An arginine on one strand of the target, a PemK family transcriptional regulator from Tissierellia, stood out in this site: it met both greasy and acidic side chains of the starting nanobody.

Target: MQINTFSIINVRFPYYDSRSRSMRFKKRPALVLRRENDSINADLTVLPVSSVTHRENLSVVYDVEVRKDLYPDLNLNRDVSYIRVHKPYTVNSSECVEVICEDIRIYEDLTKSILDKFEDFVGGIIESGRE

Starting nanobody: QVKLQESGGGLVQPGESLTLSCAVSVRGFKVLIMGWYRQAPGKQREMVASINSLGIPSYLDSVKGRFTVSRDNTKNTVKLQMNSLKPEDTAIYYCNAIAERDGEEYNYWGQGTQVTVSS

Structure prediction before any mutation:
């Protein structure tokens, strides 16, 4: 089974739990933008999906609000989540522990918003690099 | 309760093959990751191969191309096909399962099975 572009996956991440004084793991959702190759074990470019608890940490421009009641088929657990378009990162497909949404393109308006903002973010990087 | 039952270890010559198998008996748990670790005398236990619930494997670099991990999610079994065995593969091999119940993660280990590759 392959992880497809525009799916939402849960990725297993290590963290240090100061309470138990040990390394623990948690699952975090991520939106898959690109597979780097066609092999079953592949690096994926993803966007984090986060329930940001402090509004001052949100980017007005690049955080895309996802309300559970408006987008139920994304299968997100929180009432409000943010797709953080300005924070792409890489995970390997072996770090995925489930696919919670097969294809976000069932929501055309949401998909367009994410892609437009990602194009703007990348465009700024490219423009800066050519100056 | 969760039980891990390993089989398939033994003594072989270099270049030969072995298949390790492990059955994971779980009731009420979702098995997230299954895999194989090994420990040679005087060394730390190391991950050899793991496989997630989607069937996507990960391997220790020194075994890539020689070892193949697979899992059957219906039976909760994990297998390690070990080809082109080398003396440095000699170790106790442990089945491992990471399982989840009620949002809590649990790490389970088998008793280990000896693999010896004598030259």
């Amino acid at each position: 089974m392959q992880i497809n572009t525009f799916s939402i996956i849960n990725v297993r991440f290590p963290y240090y739990d100061s309470r138990s004084r040990s390394m623990r793991f948690k699952k975090r959702p991520a939106l898959v933008l690109r597979r780097e190759n066609d092999s079953i074990n592949a690096d994926l470019t993803v966007l984090p999906v986060s329930s940001v608890t402090h509004r001052e940490n949100l980017s007005v421009v690049y955080d895309v609000e996802v309300r559970k009641d408006l987008y139920p088929d994304l299968n997100l657990n929180r009432d409000v989540s943010y797709i953080r378009v300005h924070k792409p990162y890489t995970v390997n497909s072996s770090e995925c522990v489930e696919v919670i949404c097969e294809d976000i393109r069932i929501y055309e308006d949401l998909t367009k918003s994410i892609l437009d903002k990602f194009e703007d973010f990348v465009g700024g990087i490219i423009e800066s690099g050519r100056e | 309760q969760v039980k891990l039952q390993e089989s398939g270890g033994g003594l072989v010559q270099p270049g030969e093959s072995l298949t390790l198998s492990c059955a994971v008996s779980v009731r009420g748990f979702k098995v997230l990751i299954m895999g194989w670790y090994r420990q040679a005398p005087g060394k730390q236990r190391e991950m050899v191969a793991s496989i997630n619930s989607l069937g996507i494997p990960s391997y220790l670099d020194s075994v890539k191309g020689r070892f193949t991990v697979s899992r059957d999610n219906t039976k909760n079994t994990v297998k390690l096909q070990m080809n082109s065995l080398k003396p440095e593969d000699t170790a106790i091999y442990y089945c491992n399962a990471i399982a989840e119940r009620d949002g809590e993660e649990y790490n389970y280990w088998g008793q280990g099975t000896q693999v010896t590759v004598s030259s």

Numbering runs sequentially along each chain, without an antibody scheme. Every structure and change in binding here was computed from modelled interfaces, and none was measured.

That arginine was Arg12. The binder's CDR3 also paired with the target's Arg24 and Lys27, while CDR2 lay along residues 93 to 97 and reached Ile3, Ile40 and Asn41. Each step was compared with the baseline, the best design up to then, and only improvements were kept.

## Step 1: positions 56 and 58

CDR2 received valine in place of Ile56 and threonine in place of Ser58. The isoleucine had rested against the target's Ile3, Ile40, Asn41, Ser93 and Ser94; the serine only grazed Asn41 and Ser94. Predicted affinity rose, and both mutations entered the baseline. Val56 gave up only Ile3, Thr58 stayed peripheral, and the binder's Leu54 gained Val97 and Glu98. CDR2 may have settled better, though neither mutation can be credited alone.

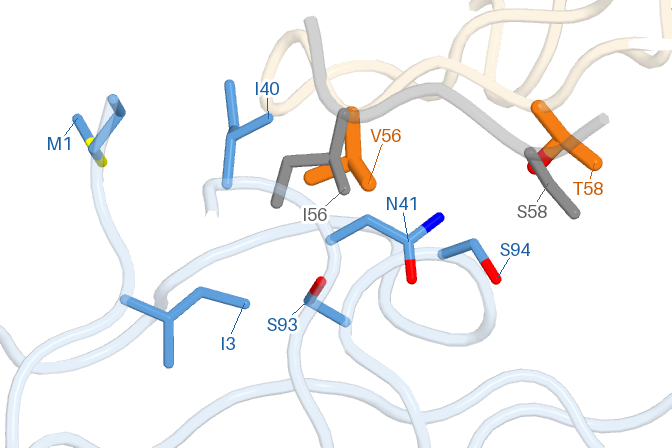
Valine in place of Ile56 and threonine in place of Ser58 near the target's Ile40, Asn41 and Ser94, with old side chains gray, new ones orange and target residues blue. Here and below, any dashes link polar atoms that lie close in one sampled model; the text follows the consensus of the predictions, so the two can differ.

## Step 2: positions 33 and 52

Next came tryptophan in place of Ile33, which lay against the target's Arg12 from CDR1, and histidine in place of Asn52, which hydrogen-bonded from CDR2 to the backbone of Ser93, Ser94 and Cys96. The variant was a far poorer predicted binder. It could not be placed reliably, so crowding by either ring is only a guess.

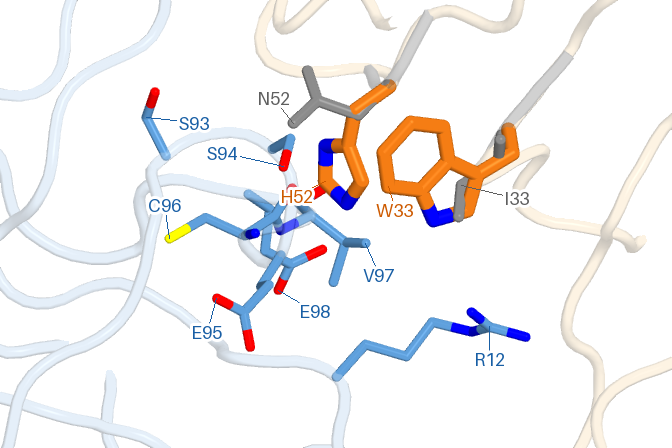
Tryptophan in place of Ile33 and histidine in place of Asn52, overlaid on the baseline pose by the target's Arg12, Ser94 and Cys96.

## Step 3: positions 52 and 54

Aspartate in place of Asn52, the backbone-binding residue, was paired with methionine in place of Leu54, which nestled among the target's Met1, Ile3 and Cys96 through Val99. Predicted affinity fell sharply, and no dependable pose emerged. Aspartate cannot donate hydrogen bonds as an amide does, and methionine lacks leucine's branching; either could have mattered.

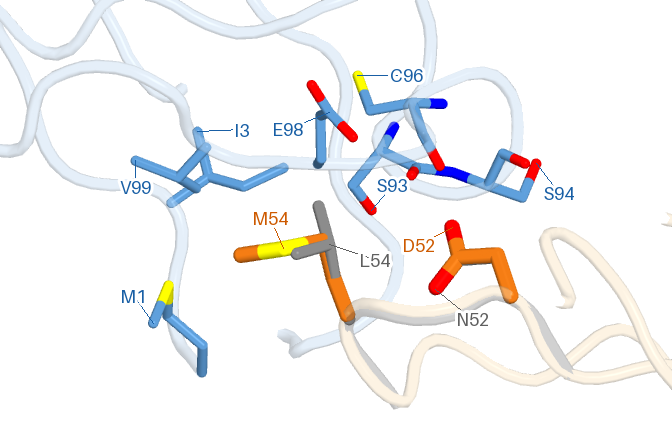
Aspartate in place of Asn52 and methionine in place of Leu54, overlaid on the baseline pose near the target's Ile3, Ser93 and Cys96.

## Step 4: position 98

CDR3 took glutamine in place of Ile98, which had leaned on the target's Arg12. This design was predicted to bind much more weakly. Gln98 hydrogen-bonded to Arg12, while the binder's Leu54 lost Val97. The new bond apparently did not make up for isoleucine's nonpolar fit.

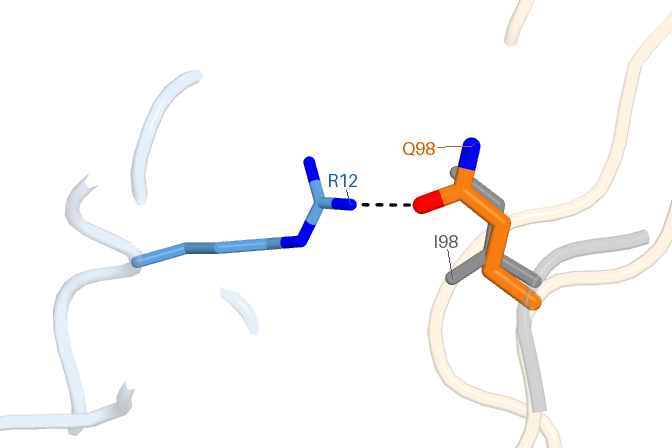
Glutamine in place of Ile98 beside the target's Arg12.

## Step 5: positions 33 and 98

Both isoleucines touching the target's Arg12 changed, with histidine in place of Ile33 and valine in place of Ile98. Predicted affinity dropped steeply. With no trustworthy pose, disturbed packing around the arginine remained plausible but unconfirmed.

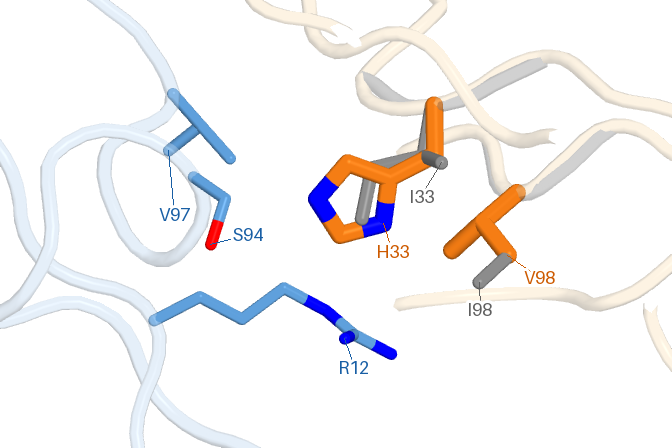
Histidine in place of Ile33 and valine in place of Ile98, overlaid on the baseline pose near the target's Arg12 and Val97.

## Step 6: position 54

Alanine in place of Leu54 shortened the side chain lying among the target's Met1, Ile3, Cys96 and Val99. The result was a much poorer predicted binder, and its pose was uncertain. Since nothing else changed, leucine's coverage of that hydrophobic patch probably mattered.

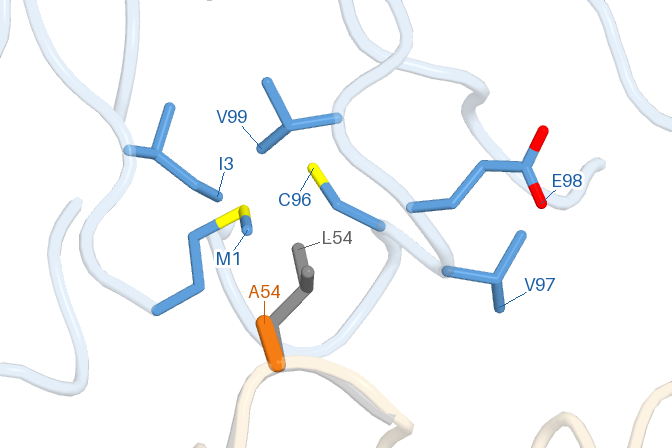
Alanine in place of Leu54, overlaid on the baseline pose by the target's Met1, Ile3 and Val99.

## Step 7: positions 52 and 56

This step combined histidine in place of Asn52 with asparagine in place of Val56. The old residues had bound the target's backbone around Ser93 and touched Ile40 and Asn41, respectively. Predicted affinity fell a long way, without a credible pose. Histidine was shared with step 2, which made it a suspect, but it was never tried alone.

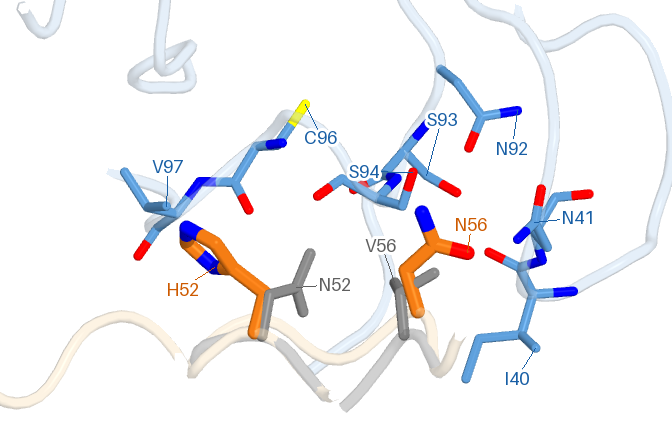
Histidine in place of Asn52 and asparagine in place of Val56, overlaid on the baseline pose near the target's Ile40, Ser93 and Cys96.

## Step 8: position 100

Tyrosine in place of Glu100 removed a CDR3 salt bridge to the target's Lys27. The design was predicted to bind more tightly and became the baseline. Tyr100 lay against Lys26, Lys27 and Val97, and the binder's Gly103 gained a main-chain hydrogen bond with Lys27. Lysines have long hydrocarbon stems, and covering them with a ring seemed worth more than the charge pair.

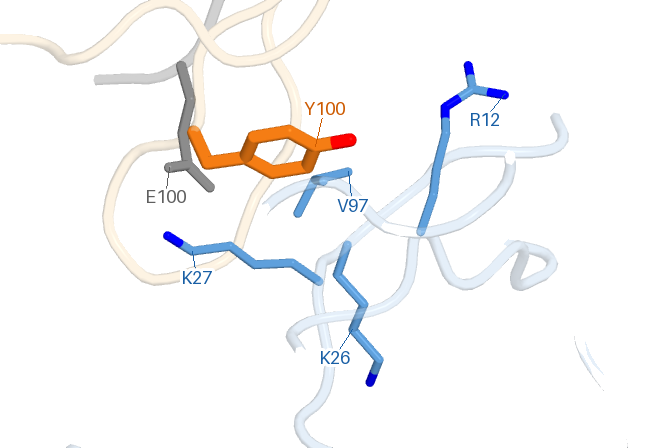
Tyrosine in place of Glu100 with the target's Lys26, Lys27 and Val97.

## Step 9: positions 33 and 53

Phenylalanine in place of Ile33 came with proline in place of CDR2's Ser53. The isoleucine now touched the target's Val97, and the serine hydrogen-bonded to that valine's backbone. Predicted affinity fell heavily. Phe33 reached Arg12 and Val97, but Pro53, which has no hydrogen-bond donor, merely rested on Val97. The missing bond may have contributed, as may the binder's Leu54 losing Val99 and Tyr100 losing Lys26.

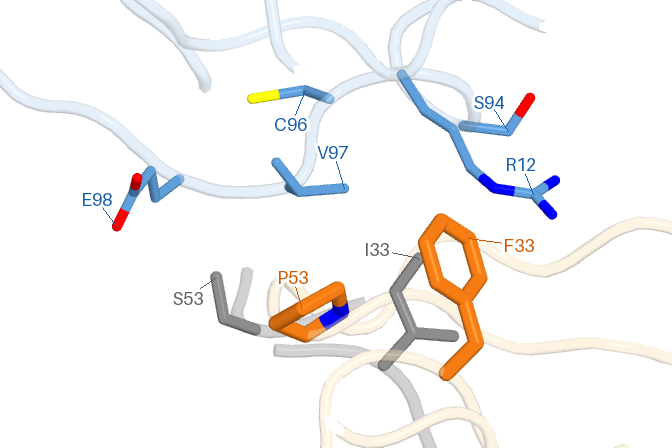
Phenylalanine in place of Ile33 and proline in place of Ser53 near the target's Arg12 and Val97.

## Step 10: positions 33 and 53

The same neighbors of the target's Val97 changed again, with valine in place of Ile33 and lysine in place of Ser53. This pair was predicted to bind far more weakly. The model found no convincing arrangement, though a long lysine might fit badly where serine had approached the backbone.

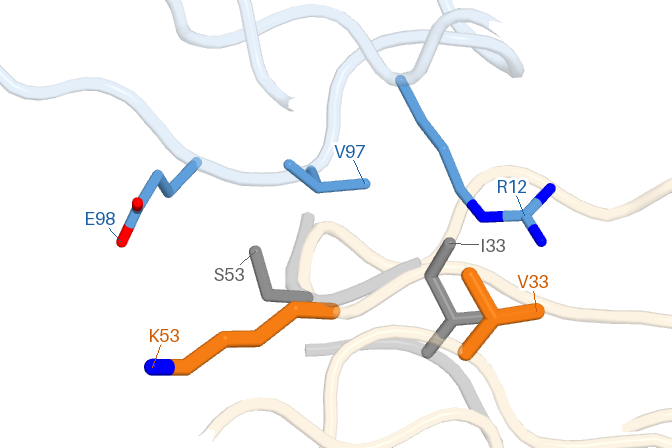
Valine in place of Ile33 and lysine in place of Ser53 by the target's Val97 and Glu98.

## Step 11: positions 32 and 103

CDR1 received serine in place of Leu32, which touched the target's Val97 and Glu98, and CDR3 received aspartate in place of Gly103, whose backbone bonded to Lys27. The variant was a better predicted binder, and both mutations were carried forward. Ser32 only brushed Val97, while Asp103 kept the backbone bond and also packed against Lys27. An acid could suit this basic stretch, although no salt bridge appeared and the mutations were not separated.

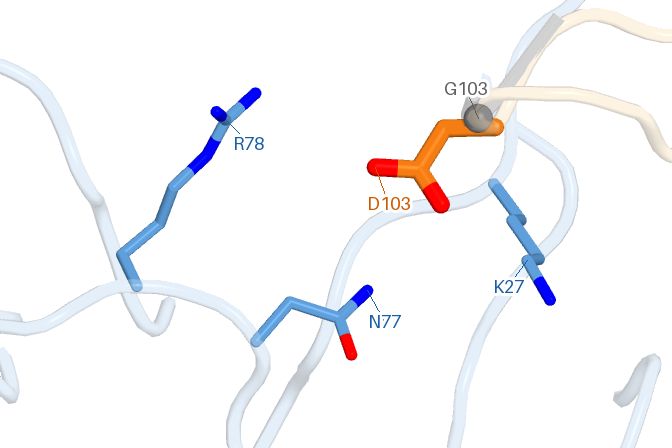
Aspartate in place of Gly103 near the target's Lys27, Asn77 and Arg78.

## Step 12: positions 32 and 54

Arginine in place of Ser32, at the fringe of the target's Val97, accompanied asparagine in place of Leu54, which covered Met1, Ile3, Cys96 and Val99. Predicted affinity plunged, and the pose was unreliable. An amide probably suited that greasy patch poorly, but the arginine may also have hurt.

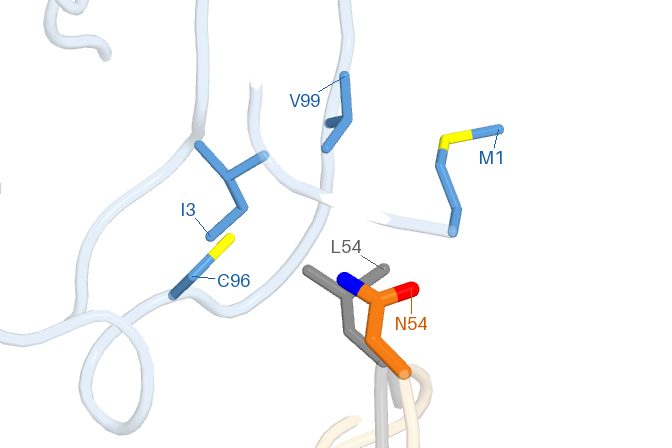
Asparagine in place of Leu54, overlaid on the baseline pose by the target's Met1, Ile3, Cys96 and Val99.

## Step 13: position 54

Serine in place of Leu54 put a small polar group at the same patch. It was predicted to bind more weakly. Ser54 touched the target's Val99 and bonded to its backbone, but Met1, Ile3 and Cys96 were abandoned, and the binder's Val56 lost Ile40 and Asn41. The hydrogen bond apparently could not replace so much packing.

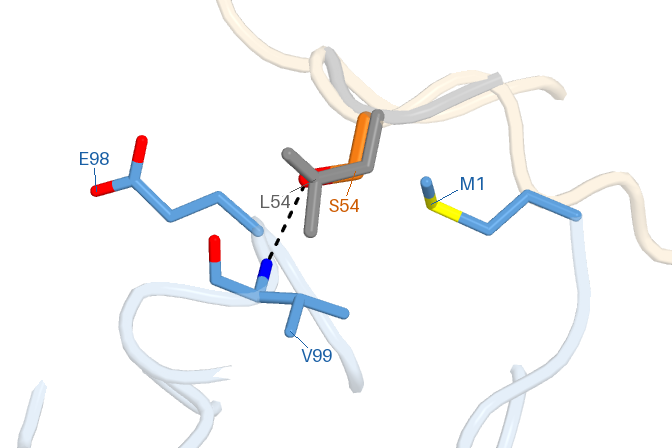
Serine in place of Leu54 near the target's Met1, Glu98 and Val99, with the earlier binder overlaid on the new pose.

## Step 14: positions 53 and 98

Here the mutations were arginine in place of Ser53, bonded to the target's Val97 backbone, and phenylalanine in place of Ile98, by now only skimming Arg12. Predicted affinity fell. Phe98 packed against Arg12, but Arg53 hardly reached Val97. As in step 9, losing the serine's bond was a possible cause.

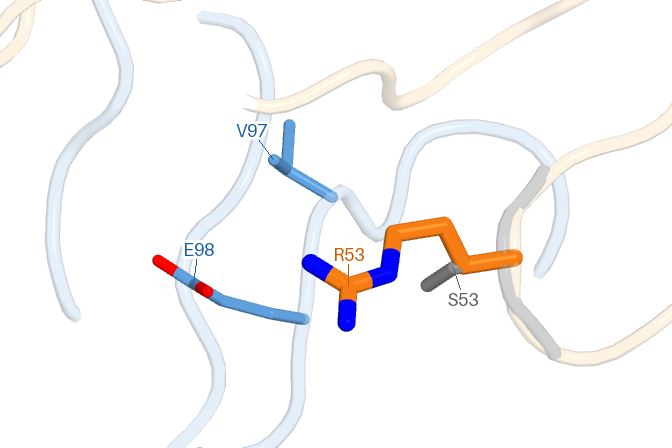
Arginine in place of Ser53 beside the target's Val97 and Glu98.

## Step 15: positions 32 and 54

Methionine in place of Ser32 and tryptophan in place of Leu54 enlarged the residues by the target's Val97 and its Met1 patch, respectively. This made a poorer predicted binder. Met32 met Val97, and Trp54 spread further and bonded to Met1's backbone. However, the binder's Ser53 and Pro57 lost their hydrogen bonds to Val97 and Asn41, suggesting that the added bulk displaced CDR2.

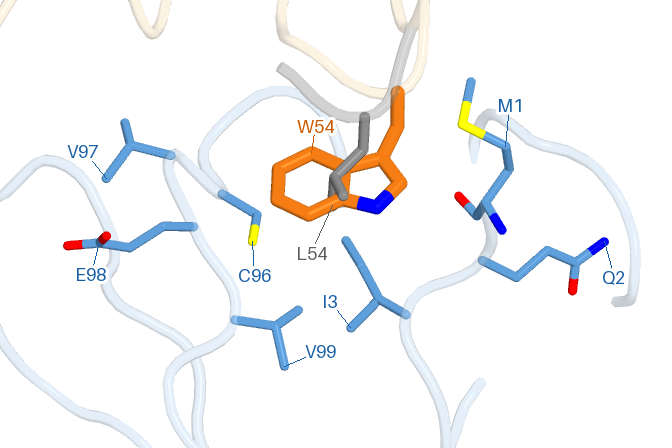
Tryptophan in place of Leu54 among the target's Met1, Ile3, Cys96 and Val99.

## Step 16: position 100

Asparagine in place of Tyr100 removed the ring lying on the target's Lys26, Lys27 and Val97. Predicted affinity fell greatly. Asn100 made no lasting contact, and the binder's Asp103 let go of Lys27. The ring had probably helped hold this part of CDR3 against the target.

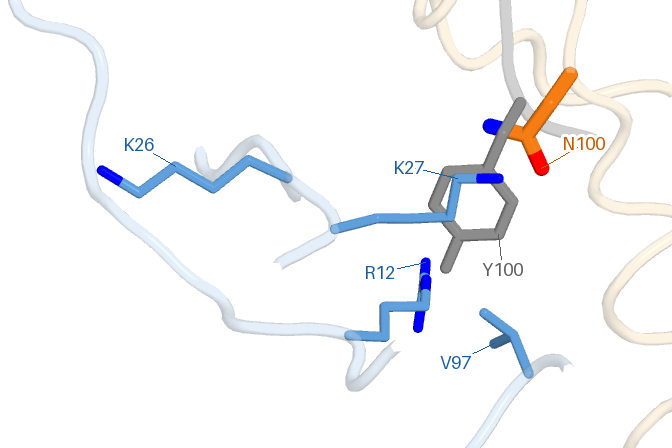
Asparagine in place of Tyr100 near the target's Lys26, Lys27 and Val97.

## Step 17: position 32

Alanine in place of Ser32 took the hydroxyl off a residue scarcely touching the target's Val97. Predicted affinity was essentially unchanged, so the baseline kept serine. Ala32 was just as marginal, suggesting that the hydroxyl contributed little.

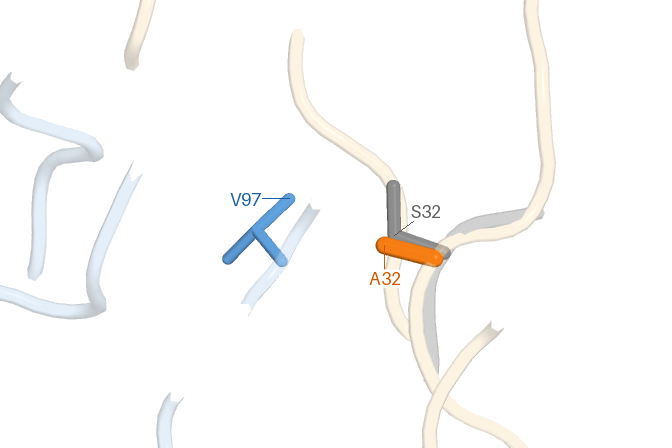
Alanine in place of Ser32 beside the target's Val97.

## Step 18: position 105

CDR3 took serine in place of Glu105, which formed a salt bridge with the target's Arg12 and both packed and made a main-chain bond with Phe25. The design was predicted to bind much more weakly. Ser105 kept Phe25 and added hydrogen bonds to it and Arg24, but the salt bridge vanished and neighboring CDR3 contacts thinned. That charge pair likely anchored the loop.

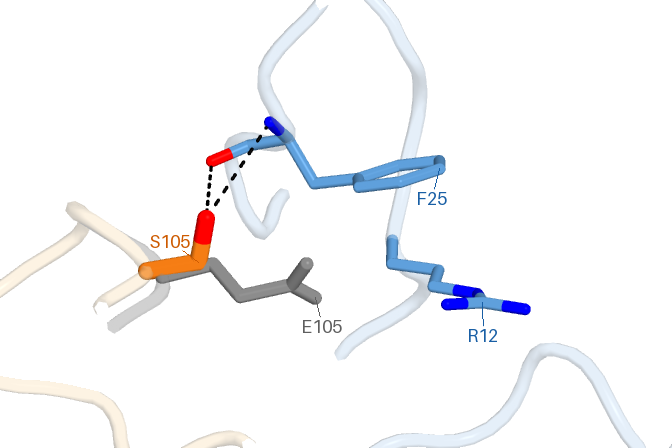
Serine in place of Glu105 with the target's Arg12 and Phe25.

## What the predictions favored

The best design came from step 11 and carried Ser32, Val56, Thr58, Tyr100 and Asp103. It was a far better predicted binder than the start, with a confidently modelled interface.

Final nanobody: QVKLQESGGGLVQPGESLTLSCAVSVRGFKVSIMGWYRQAPGKQREMVASINSLGVPTYLDSVKGRFTVSRDNTKNTVKLQMNSLKPEDTAIYYCNAIAYRDDEEYNYWGQGTQVTVSS

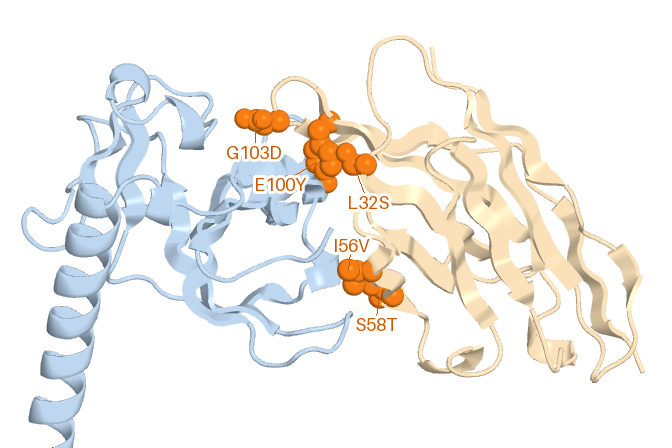
The final complex, with the target pale blue, the binder pale orange and side chains that differ from the start as orange spheres.

In CDR2, the predictions favored a medium-sized hydrophobe, Leu54, on the target's Met1, Ile3, Cys96 and Val99. They also favored compact polar residues at 52 and 53 to bond with the target's backbone, and valine at 56 against Ile40, though these positions changed only in pairs.

In CDR3, they favored an aromatic ring at 100 over the target's Lys26, Lys27 and Val97, and glutamate at 105 for Arg12. The binder's Asp103 lay against Lys27, and Glu104, never varied, paired with Arg24. Isoleucines at 33 and 98 were never bettered, while position 32 accepted serine or alanine.

The predictions argued against shrinking Leu54, adding bulk that might unseat CDR2, or trading the packing at 98 and 100 or the charge at 105 for neutral polar side chains, even where new hydrogen bonds formed.